The target is a DUF432 domain-containing protein from Sulfolobaceae, and the binder is an 87-residue minibinder.

Target sequence: MPVYEGNGKRFTIPDGMTLQELPVVSISTNVTTYFGINLESAVIVKPESTITFYVEVPLDLGVFVTDGKRYRQIDLKERFSKKYSLYGSVENGIVYRYWVSRVSDSPFFSEDRALTKVVVKNEADTIGDLKIVLFDVRYFSLFKDEDKVIGEEIRLERLKKGLAIVKPTNNPSIPGAKVMDYTPLNPFTRGIEMGEGT

Starting design: MLYFIEGIDKKVIDLLPIFIEELRNSKGKSQKEILLEGFELKKKIKDKEQKIFFLAAVRNKFNKKYGKNDKEIKALLNKKEKEVKKQ

Backbone model:
């Protein structure tokens, strides 16, 4: 009878199920569900324009038990250090986990990272100066393109100076990539307000 | 005011589950009593910036459960923020 042991956990694998290690963007231990991609170089967006750029989202490994249709995560193997920050004020701010990402005009691939497309629509009549992209890990899907992990395309709509909304899209960052069924689907979200530094 | 705080000590992060459990076990306690318990946990933190982070995190979790704050709760939160900033 197969048994998983790790991180002080012991789990007997039920008949008809297998153990799989699968990429995840992990939620950090009841601290926050928000993840921030701190941009290594700021992205300038002209008034009334749309631009696209690519970033990387770091991945941990989730240990899953599965029958091919349902997945249960039983453990997490962390691959990068947890760093936390506050975006905004004490009153209205967002506590988030962050990663500093390079920014590219075209797709790029790195080991243990999900390529993630960001589409920024600047509807305001002022220049946008984007330094961070926030998203909620609970509504962020992963996709597979051959052997590469692809993040869900993120949409940022800058409505006016000092106000932007970040929304998931349900679209893979590479067209045709297939959703990884153990990751969340996006049934509802109002988006995240990014009012500072935009 | 925009805060961007690099690095939060693990011992500060580990106080949040304690507060979350207080929120879950809130029967028979007022919103004020729960909030004050969060402020007692904040006292364990010495560093000013990490107190600011923790207070924001407490406010986030509190507001997620209770929604819009009444006038008294807002005053308590604002007073506590001012006290931390004066350190």
């Amino acid at each position: 009878m197969p048994v998983y042991e790790g991180n002080g956990k012991r789990f007997t694998i039920p008949d008809g199920m297998t153990l799989q290690e699968l990429p995840v963007v992990s939620i950090s231990t009841n601290v926050t569900t928000y993840f921030g991609i701190n941009l290594e170089s700021a992205v300038i967006v002209k008034p009334e324009s749309t631009i696209t750029f690519y970033v990387e989202v770091p991945l941990d490994l989730g240990v899953f038990v599965t029958d091919g249709k349902r997945y249960r995560q039983i453990d997490l193997k962390e691959r990068f250090s947890k760093k936390y920050s506050l975006y905004g004020s004490v009153e209205n701010g967002i506590v988030y986990r962050y990663w500093v990402s390079r920014v590219s005009d075209s797709p790029f691939f790195s080991e243990d990272r999900a390529l993630t497309k960001v589409v920024v629509k600047n509807e305001a009549d002022t220049i946008g100066d984007l330094k961070i992209v926030l998203f909620d890990v609970r509504y962020f899907s992963l996709f597979k393109d051959e052997d590469k992990v692809i993040g869900e395309e993120i949409r940022l709509e800058r409505l006016k100076k000092g106000l932007a909304i970040v929304k998931p899209t349900n679209n893979p960052s590479i067209p045709g990539a297939k959703v990884m069924d153990y990751t969340p689907l996006n049934p509802f979200t109002r988006g995240i307000e990014m009012g500072e530094g935009t | 005011m925009l805060y961007f705080i690099e690095g939060i000590d693990k011992k500060v992060i580990d106080l949040l589950p304690i507060f979350i459990e207080e929120l879950r076990n809130s029967k028979g306690k007022s919103q004020k009593e729960i909030l004050l318990e969060g402020f007692e946990l904040k006292k364990k933190i010495k560093d000013k910036e990490q107190k600011i982070f923790f207070l924001a995190a407490v406010r986030n979790k509190f507001n997620k459960k209770y929604g819009k704050n009444d006038k008294e709760i807002k005053a308590l939160l604002n007073k506590k923020e001012k006290e931390v900033k004066k350190q």

The structures here were modelled by computer, and so were the verdicts on binding: every outcome below is a prediction, not a measurement.

The site on the target is a patch of strands with loops around it. Target Tyr84, Ser85, Leu86 and Tyr87 lie along one strand, with Val95, Tyr96 and Tyr98 on another. The loop from Gly88 to Gly93 joins them, carrying the hydrophobic Val90 and the acidic Glu91. Asn30 and Val31 sit at one edge, and Glu196 lies near the chain's end.

The starting design met this patch with three elements. Its N-terminal loop ran along the Tyr84 to Gly88 strand, with binder Tyr3 and Ile5 making backbone hydrogen bonds. Helix 1 placed Ile13, Leu16 and Ile20 against Tyr84, Val31 and Asn30. Helix 3 set Phe53, Leu55 and Ala56 over the strands and Val90, with Arg59 and Asn60 reaching toward the loop. From helix 4, Glu81 touched Val90. This was the first working design, and each mutant was compared with the working design of its moment.

## Mutant 1: M1L and A56I

One edit fell at the very start of the binder's loop, where Met1 only grazed target Gly88 and Ser89. The other fell on helix 3, where Ala56 lay against Leu86 and Val90. The pair was expected to hurt binding badly, so the working design stayed as it was. The model could not place either new side chain reliably, so there are no new contacts to read. A likely reason is size: isoleucine is much bulkier than alanine and may not have fitted in that spot, though M1L was not tested apart from it.

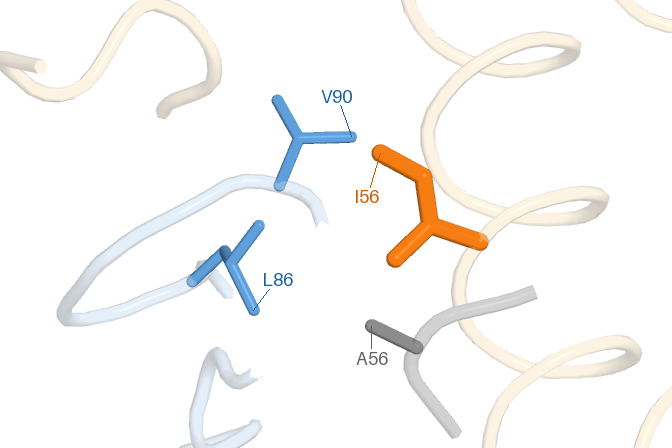
Close-up of A56I, with the old side chain in gray, the new one in orange and target residues Leu86 and Val90 in blue. Only one of the repeated predictions is pictured each time, with dashes for its possible hydrogen bonds; the description keeps to bonds found in a majority of the models.

## Mutant 2: N60R

Asn60, on helix 3, used its side chain to hydrogen-bond to the backbone of target Gly93. This edit replaced it with a longer, positively charged arginine. In silico the mutant performed about as well as the working design, which was kept. Arg60 settled on no lasting partner, while nearby Ile52 came to rest on Val90. One contact lost and another gained may have roughly cancelled out.

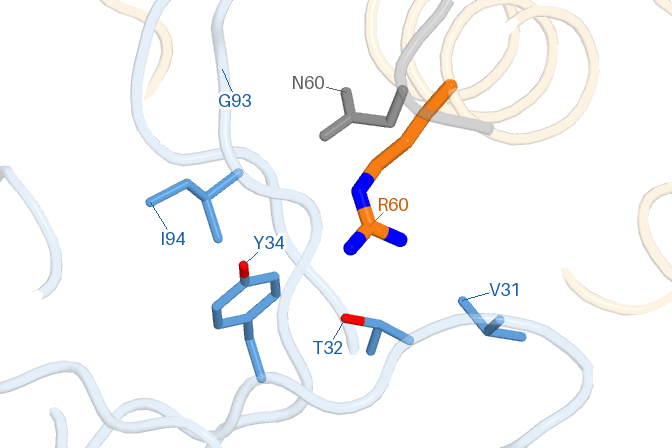
Close-up of N60R, with target residues Val31, Thr32, Tyr34, Gly93 and Ile94.

## Mutant 3: I5H and K61W

Ile5 sat in the N-terminal loop, its backbone hydrogen-bonded to target Ser85. Lys61, on helix 3, only skimmed Asn30 and Val31. The two edits put a histidine in the loop and a tryptophan on the helix. Together they underperformed the working design, which was not replaced. Neither new residue could be placed with confidence. Histidine is more polar than isoleucine and may suit this strand-facing loop less well, but the large tryptophan could equally have been at fault.

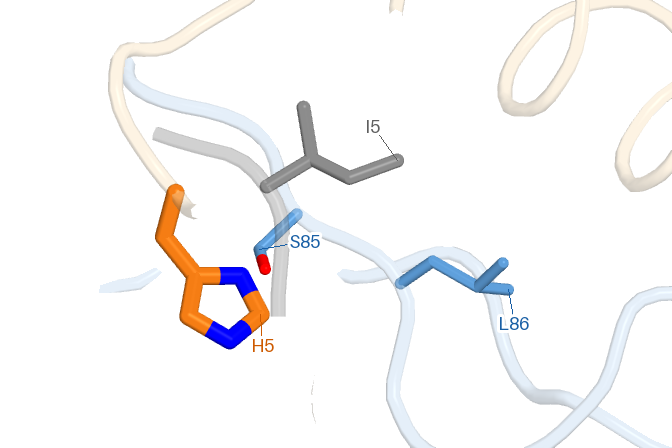
Close-up of I5H, laid onto the earlier design's pose, with target residues Ser85 and Leu86.

## Mutant 4: R59Y

Arg59, on helix 3, lay against target Glu91. The edit exchanged its positive charge for a tyrosine's aromatic ring. The mutant outperformed the working design by a wide margin in silico and took its place. Tyr59 still rested on Glu91. Around it, the backbone of Ile5 gained a hydrogen bond with that of Leu86, Phe53 spread onto Leu86, and Lys74 moved against Glu91, while Glu81 no longer crowded that like-charged residue. Charge alone would have favored arginine beside a glutamate, so the gain probably owes more to the aromatic ring and the improved contacts around it.

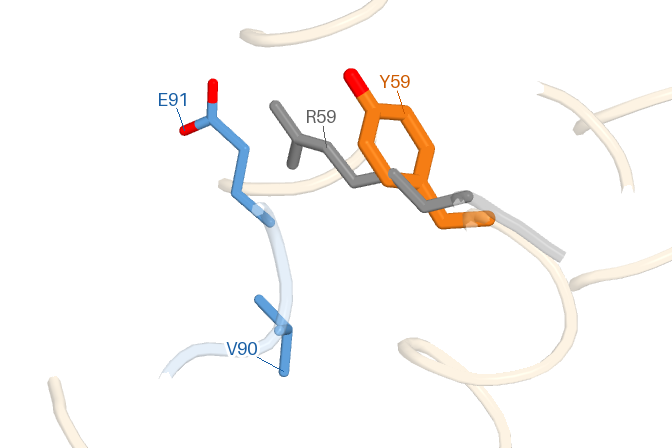
Close-up of R59Y, with target residues Val90 and Glu91.

## Mutant 5: F4P and E6T

Both edits fell in the N-terminal loop of the new working design. Phe4 packed against target Asn38 and Tyr87, and Glu6 lay against Tyr98. Proline and threonine replaced them. A large loss was predicted, and the edits were dropped. Pro4 did no more than brush Ser85 and Leu86, the backbone hydrogen bond between Tyr3 and Gly88 vanished, and Phe53 came away from Leu86. Thr6 kept its place on Tyr98. The likelier culprit is therefore proline, which lacks phenylalanine's aromatic surface, although the edits were not separated here.

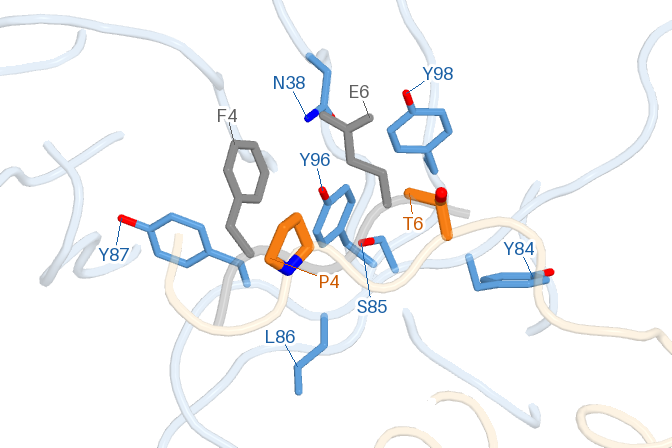
Close-up of F4P and E6T, with target residues Asn38, Tyr84, Ser85, Leu86, Tyr87, Tyr96 and Tyr98.

## Mutant 6: E6Q and I52E

Glu6 was again packed on target Tyr98, and Ile52, on helix 3, sat lightly beside Leu86 and Val90. The edits made the first residue neutral and the second acidic. The combination was expected to weaken binding, and the working design held. Gln6 actually gained a hydrogen bond to Tyr98, but Glu52 kept only a faint touch on Val90, and Phe4 and Ile13 lost their contacts with Tyr87 and Val31. A charge next to hydrophobic Leu86 and Val90 is a plausible cause, though not one this pair can prove.

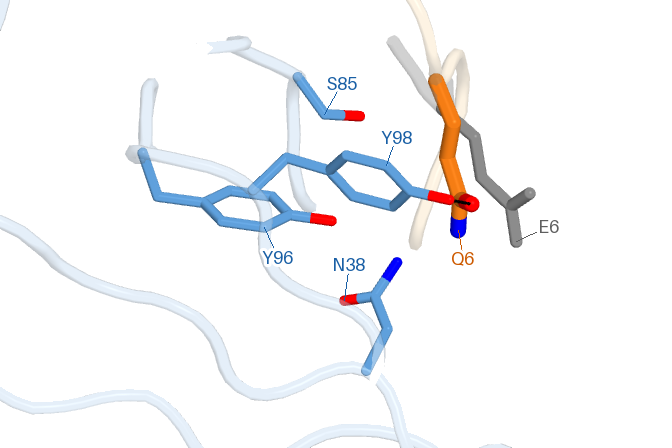
Close-up of E6Q, with target residues Asn38, Ser85, Tyr96 and Tyr98.

## Mutant 7: I13D and I52V

Ile13, on helix 1, packed against target Val31 and Tyr84, while Ile52 made its light contact with Leu86 and Val90. Here the first became aspartate and the second valine. This mutant also fell short of the working design in silico and was set aside. The whole binder shifted in the model. Asp13 lost both hydrophobic contacts, keeping only a hydrogen bond from its backbone to Asn30, whereas Val52 touched the same residues as before. Putting a charge where a greasy side chain had packed probably explains much of the loss.

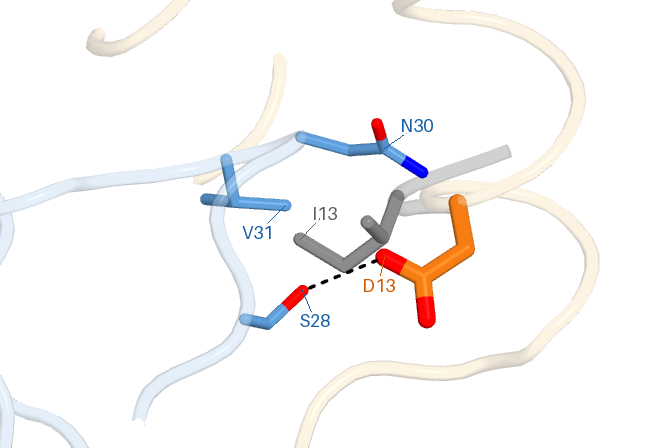
Close-up of I13D, with the old binder laid onto the new pose and target residues Ser28, Asn30 and Val31.

## Mutant 8: E6T and N60R

Two edits seen earlier, in other company, now came together. Glu6 packed on target Tyr98, and Asn60 lay only loosely near Gly93 and Val95. The mutant was predicted to bind better than the working design, and both edits were carried forward. Thr6 stayed on Tyr98. Arg60 now used its side chain to hydrogen-bond to the backbone of Ser89, Val90 and Gly93, and it also packed on Val95. Those new bonds may account for the gain, since arginine is long and can form several at once, but E6T shared in the result.

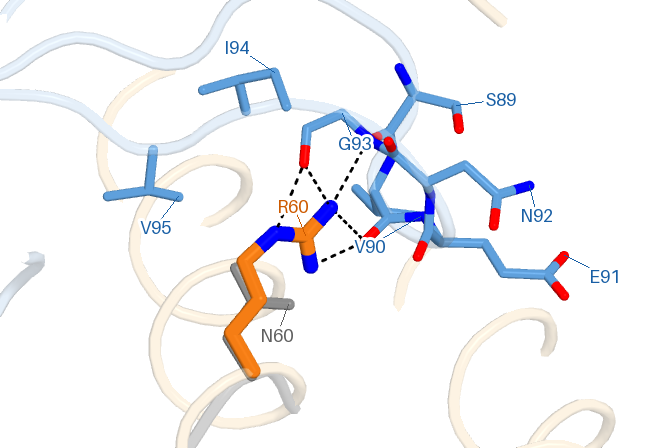
Close-up of N60R, with target residues Ser89, Val90, Glu91, Asn92, Gly93, Ile94 and Val95.

## Mutant 9: M1Q and N63T

Met1 hovered near target Gly88, Ser89 and Val90 without settling on any of them, and Asn63, on helix 3, had no lasting contact at all. Glutamine and threonine took their places. The predicted outcome was level with the working design, which remained. Gln1 still only grazed Gly88 and Ser89, and Thr63 touched nothing steadily. Elsewhere, Ile13 regained Val31 and Lys68 formed a hydrogen bond to Asn92, with no visible benefit. Both edits changed residues that had done little at the interface.

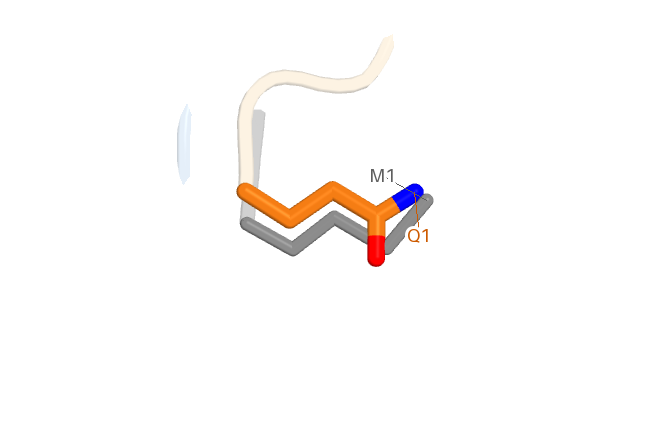
Close-up of M1Q, where no target residue is close enough to be drawn.

## Mutant 10: T6L

Thr6, carried in with mutant 8, packed against target Tyr98. The edit swapped this small, partly polar residue for a larger hydrophobic one. No real difference was expected, so threonine stayed. Leu6 rested on Tyr98 just as Thr6 had. Tyrosine's ring can probably accept either neighbor.

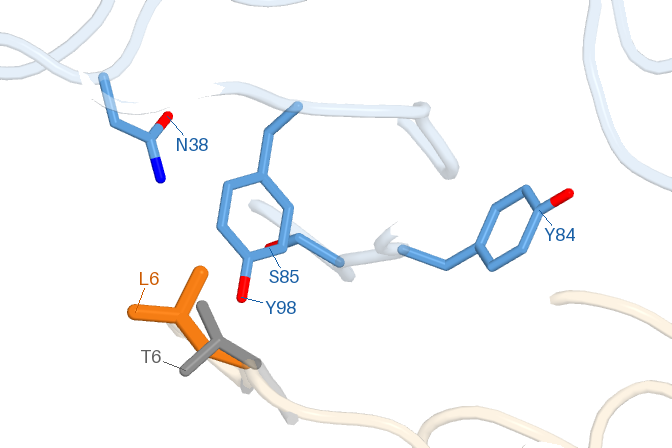
Close-up of T6L, with target residues Asn38, Tyr84, Ser85 and Tyr98.

## Mutant 11: K61P

By this stage Lys61 was more engaged than at the start: its side chain hydrogen-bonded to the backbone of target Thr29 and Asn30, and it packed on Asn30 and Val31. Proline can do none of that hydrogen bonding with its side chain. Even so, the mutant and the working design came out about equal in silico, and lysine was kept. Pro61 merely skimmed Val31, while Tyr3 gained a contact with Val90 and Lys64 came close to Arg138, a like charge. The contacts do not fully explain the tie, but Lys61's bonds seem to have counted for little.

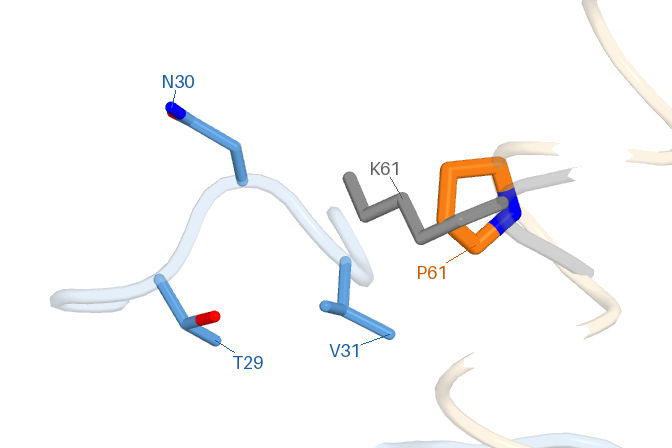
Close-up of K61P, with target residues Thr29, Asn30 and Val31.

## Mutant 12: L2F and P17N

Leu2, in the N-terminal loop, packed on target Gly88, Ser89 and Glu196. Pro17, on helix 1, had no steady partner. The edits installed phenylalanine and asparagine. The mutant outperformed the working design in silico and became the new one. Phe2 kept Gly88 and Glu196, gave up Ser89, and added Tyr87 and Gly197. Asn17 lightly touched Asn30 and Val31, Tyr3 reached Val90, Ile20 reached Val31, and Ala57 reached Val95. Phenylalanine's larger aromatic surface is a reasonable explanation, but P17N was never tested alone.

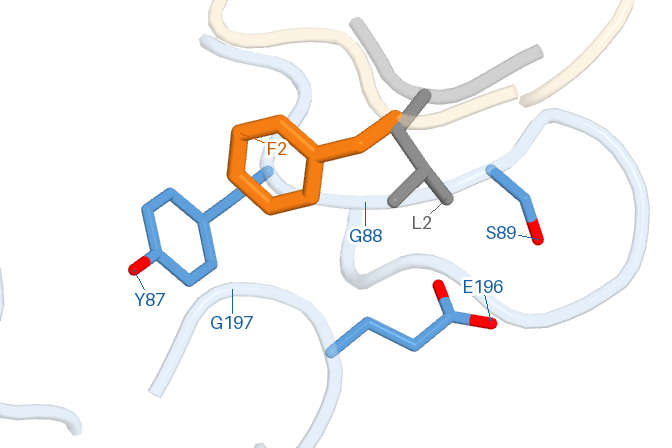
Close-up of L2F, with target residues Tyr87, Gly88, Ser89, Glu196 and Gly197.

## Mutant 13: I52V and F53Y

These neighbors sit on helix 3. Ile52 touched target Leu86 and Val90 lightly, while Phe53 packed against Tyr84, Ser85, Leu86 and Val95. Valine is slightly smaller than isoleucine, and tyrosine is phenylalanine with an added hydroxyl group. The pair was expected to hurt binding severely, and the working design was retained. Neither new side chain had a trustworthy position. The polar hydroxyl may have been unwelcome among so many packed contacts, but the model does not show this directly, and I52V cannot be ruled out as a contributor.

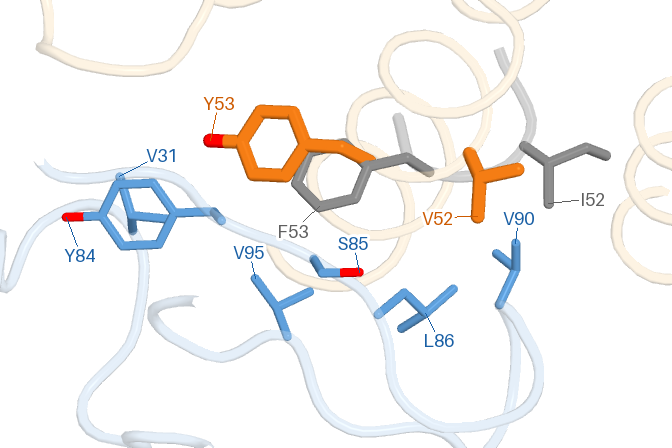
Close-up of F53Y and I52V, with target residues Val31, Tyr84, Ser85, Leu86, Val90 and Val95.

## Mutant 14: I13V

Ile13 on helix 1 now packed on target Tyr84. The edit trimmed it to valine, which is also hydrophobic but one carbon shorter. Binding was predicted to be essentially unchanged, and isoleucine stayed. Val13 kept the contact with Tyr84. A modest change in size, with no change in character, was apparently tolerated.

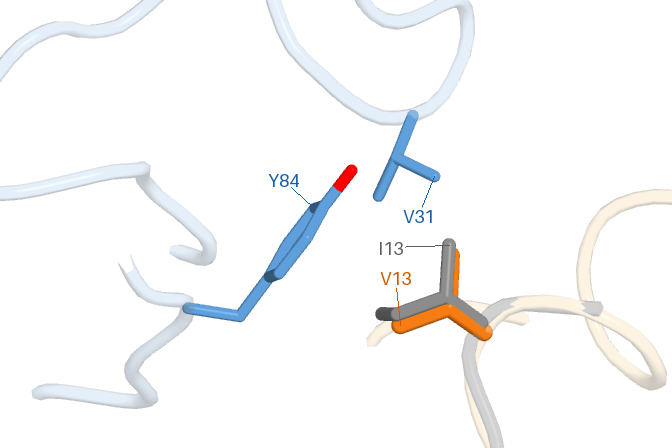
Close-up of I13V, with target residues Val31 and Tyr84.

## Mutant 15: A56L and K61R

Ala56 packed against target Leu86 and Val90. Lys61 packed on Val31, its side chain hydrogen-bonded to the backbone of Asn30. Leucine replaced the first and arginine the second. The mutant underperformed heavily in silico, leaving the working design in place, and neither new residue could be positioned with confidence. As with A56I, a bulky side chain had replaced a small one, so crowding is again the likely reason, with the same caution that a second edit was present.

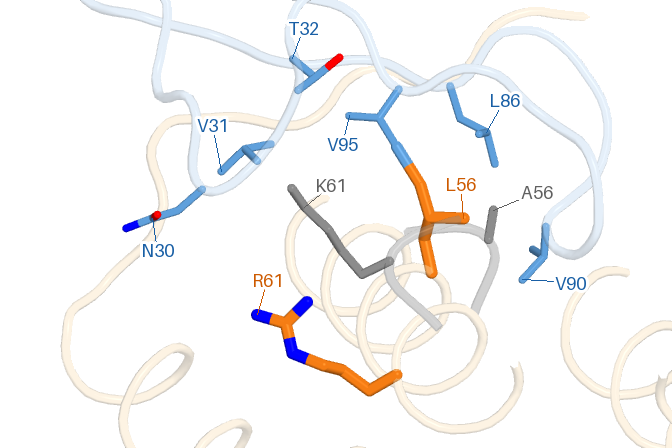
Close-up of A56L and K61R, with target residues Asn30, Val31, Thr32, Leu86, Val90 and Val95.

## Mutant 16: F4Y and L77F

Phe4 packed on target Asn38, Tyr87, Lys131 and Ile132, and Leu77, on helix 4, packed on Val90. Each was exchanged for a different aromatic residue. The result was a near tie, and neither edit was adopted. Tyr4 kept all four contacts and added a hydrogen bond to Asn38, but Phe77 lost its hold on Val90. A gain at one position may have offset a loss at the other.

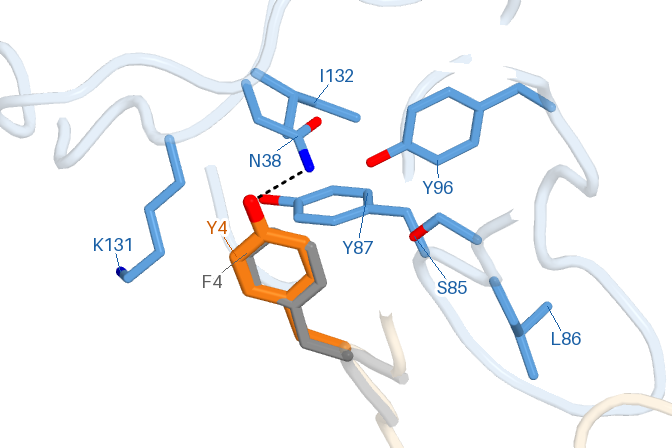
Close-up of F4Y, with target residues Asn38, Ser85, Leu86, Tyr87, Tyr96, Lys131 and Ile132.

## Mutant 17: M1A

Met1 still did no more than graze target Gly88, Ser89 and Val90. Alanine removed most of its side chain. The change was expected neither to help nor to hurt, and the working design stood. Ala1 lay loosely near Gly88 and Ser89, much as before. There was little contact to lose.

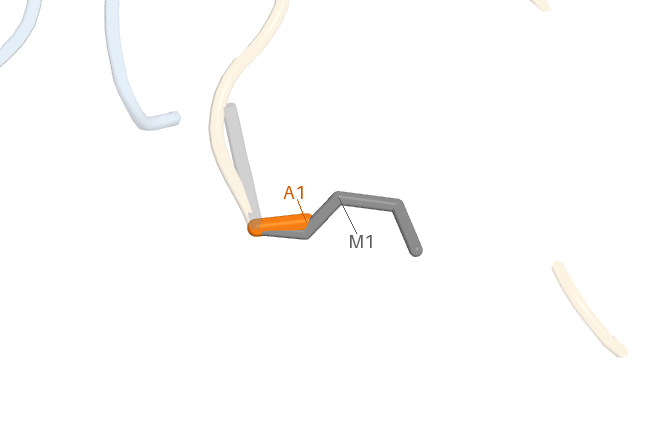
Close-up of M1A, where no target residue is close enough to be drawn.

## The best design

The best design overall was mutant 12, which carried R59Y, E6T, N60R, L2F and P17N. It was predicted to bind far better than the starting design.

Final design: MFYFITGIDKKVIDLLNIFIEELRNSKGKSQKEILLEGFELKKKIKDKEQKIFFLAAVYRKFNKKYGKNDKEIKALLNKKEKEVKKQ

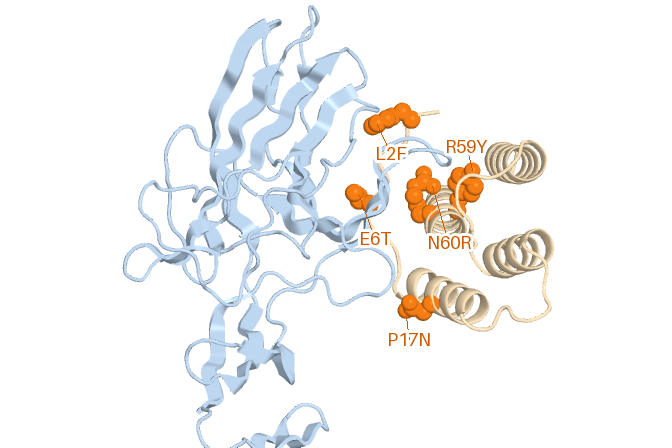
The whole final complex, with the target in pale blue, the binder in pale orange and the side chains that differ from the start shown as orange spheres.

## What this target wants from a binder

The predictions favor an N-terminal loop that lies along target Tyr84 to Gly88 and holds it through backbone hydrogen bonds from Tyr3 and Ile5. Within that loop, position 2 seems to want a broad aromatic residue against Tyr87, Gly88 and the Glu196 end, though L2F was tested only alongside P17N. Position 4 suits an aromatic residue on Asn38 and Tyr87, and proline there is best avoided. Position 6 needs only to pack on Tyr98, which threonine and leucine did equally well. Position 1 hardly matters.

On helix 1, position 13 calls for a hydrophobic side chain facing Tyr84. Isoleucine and valine were equivalent, while aspartate appeared in a mutant that lost ground.

Helix 3 carries the center of the interface. Phenylalanine at 53 packs across the strands, and the one mutant that altered it fared very poorly, though position 52 changed too. Position 56 appears to need something as small as alanine, since both larger replacements came with large predicted losses, each beside a second edit. Tyrosine at 59, next to Glu91, is the clearest lesson, because that edit was tested alone and brought a large predicted gain. Arginine at 60 can hold the backbone of the Gly88 to Gly93 loop, but its value seems to depend on its surroundings: alone in the starting design it changed nothing. Lysine at 61 looks dispensable, as proline did about as well.

On helix 4, Lys74 pairs with the acidic Glu91, while Leu77 and Glu81 rest on Val90. The general pattern is hydrophobic and aromatic side chains over the strands, a small residue where helix 3 comes close, and positive charge near Glu91. Charges set among the hydrophobic contacts, and extra bulk at position 56, are what the predictions advise against.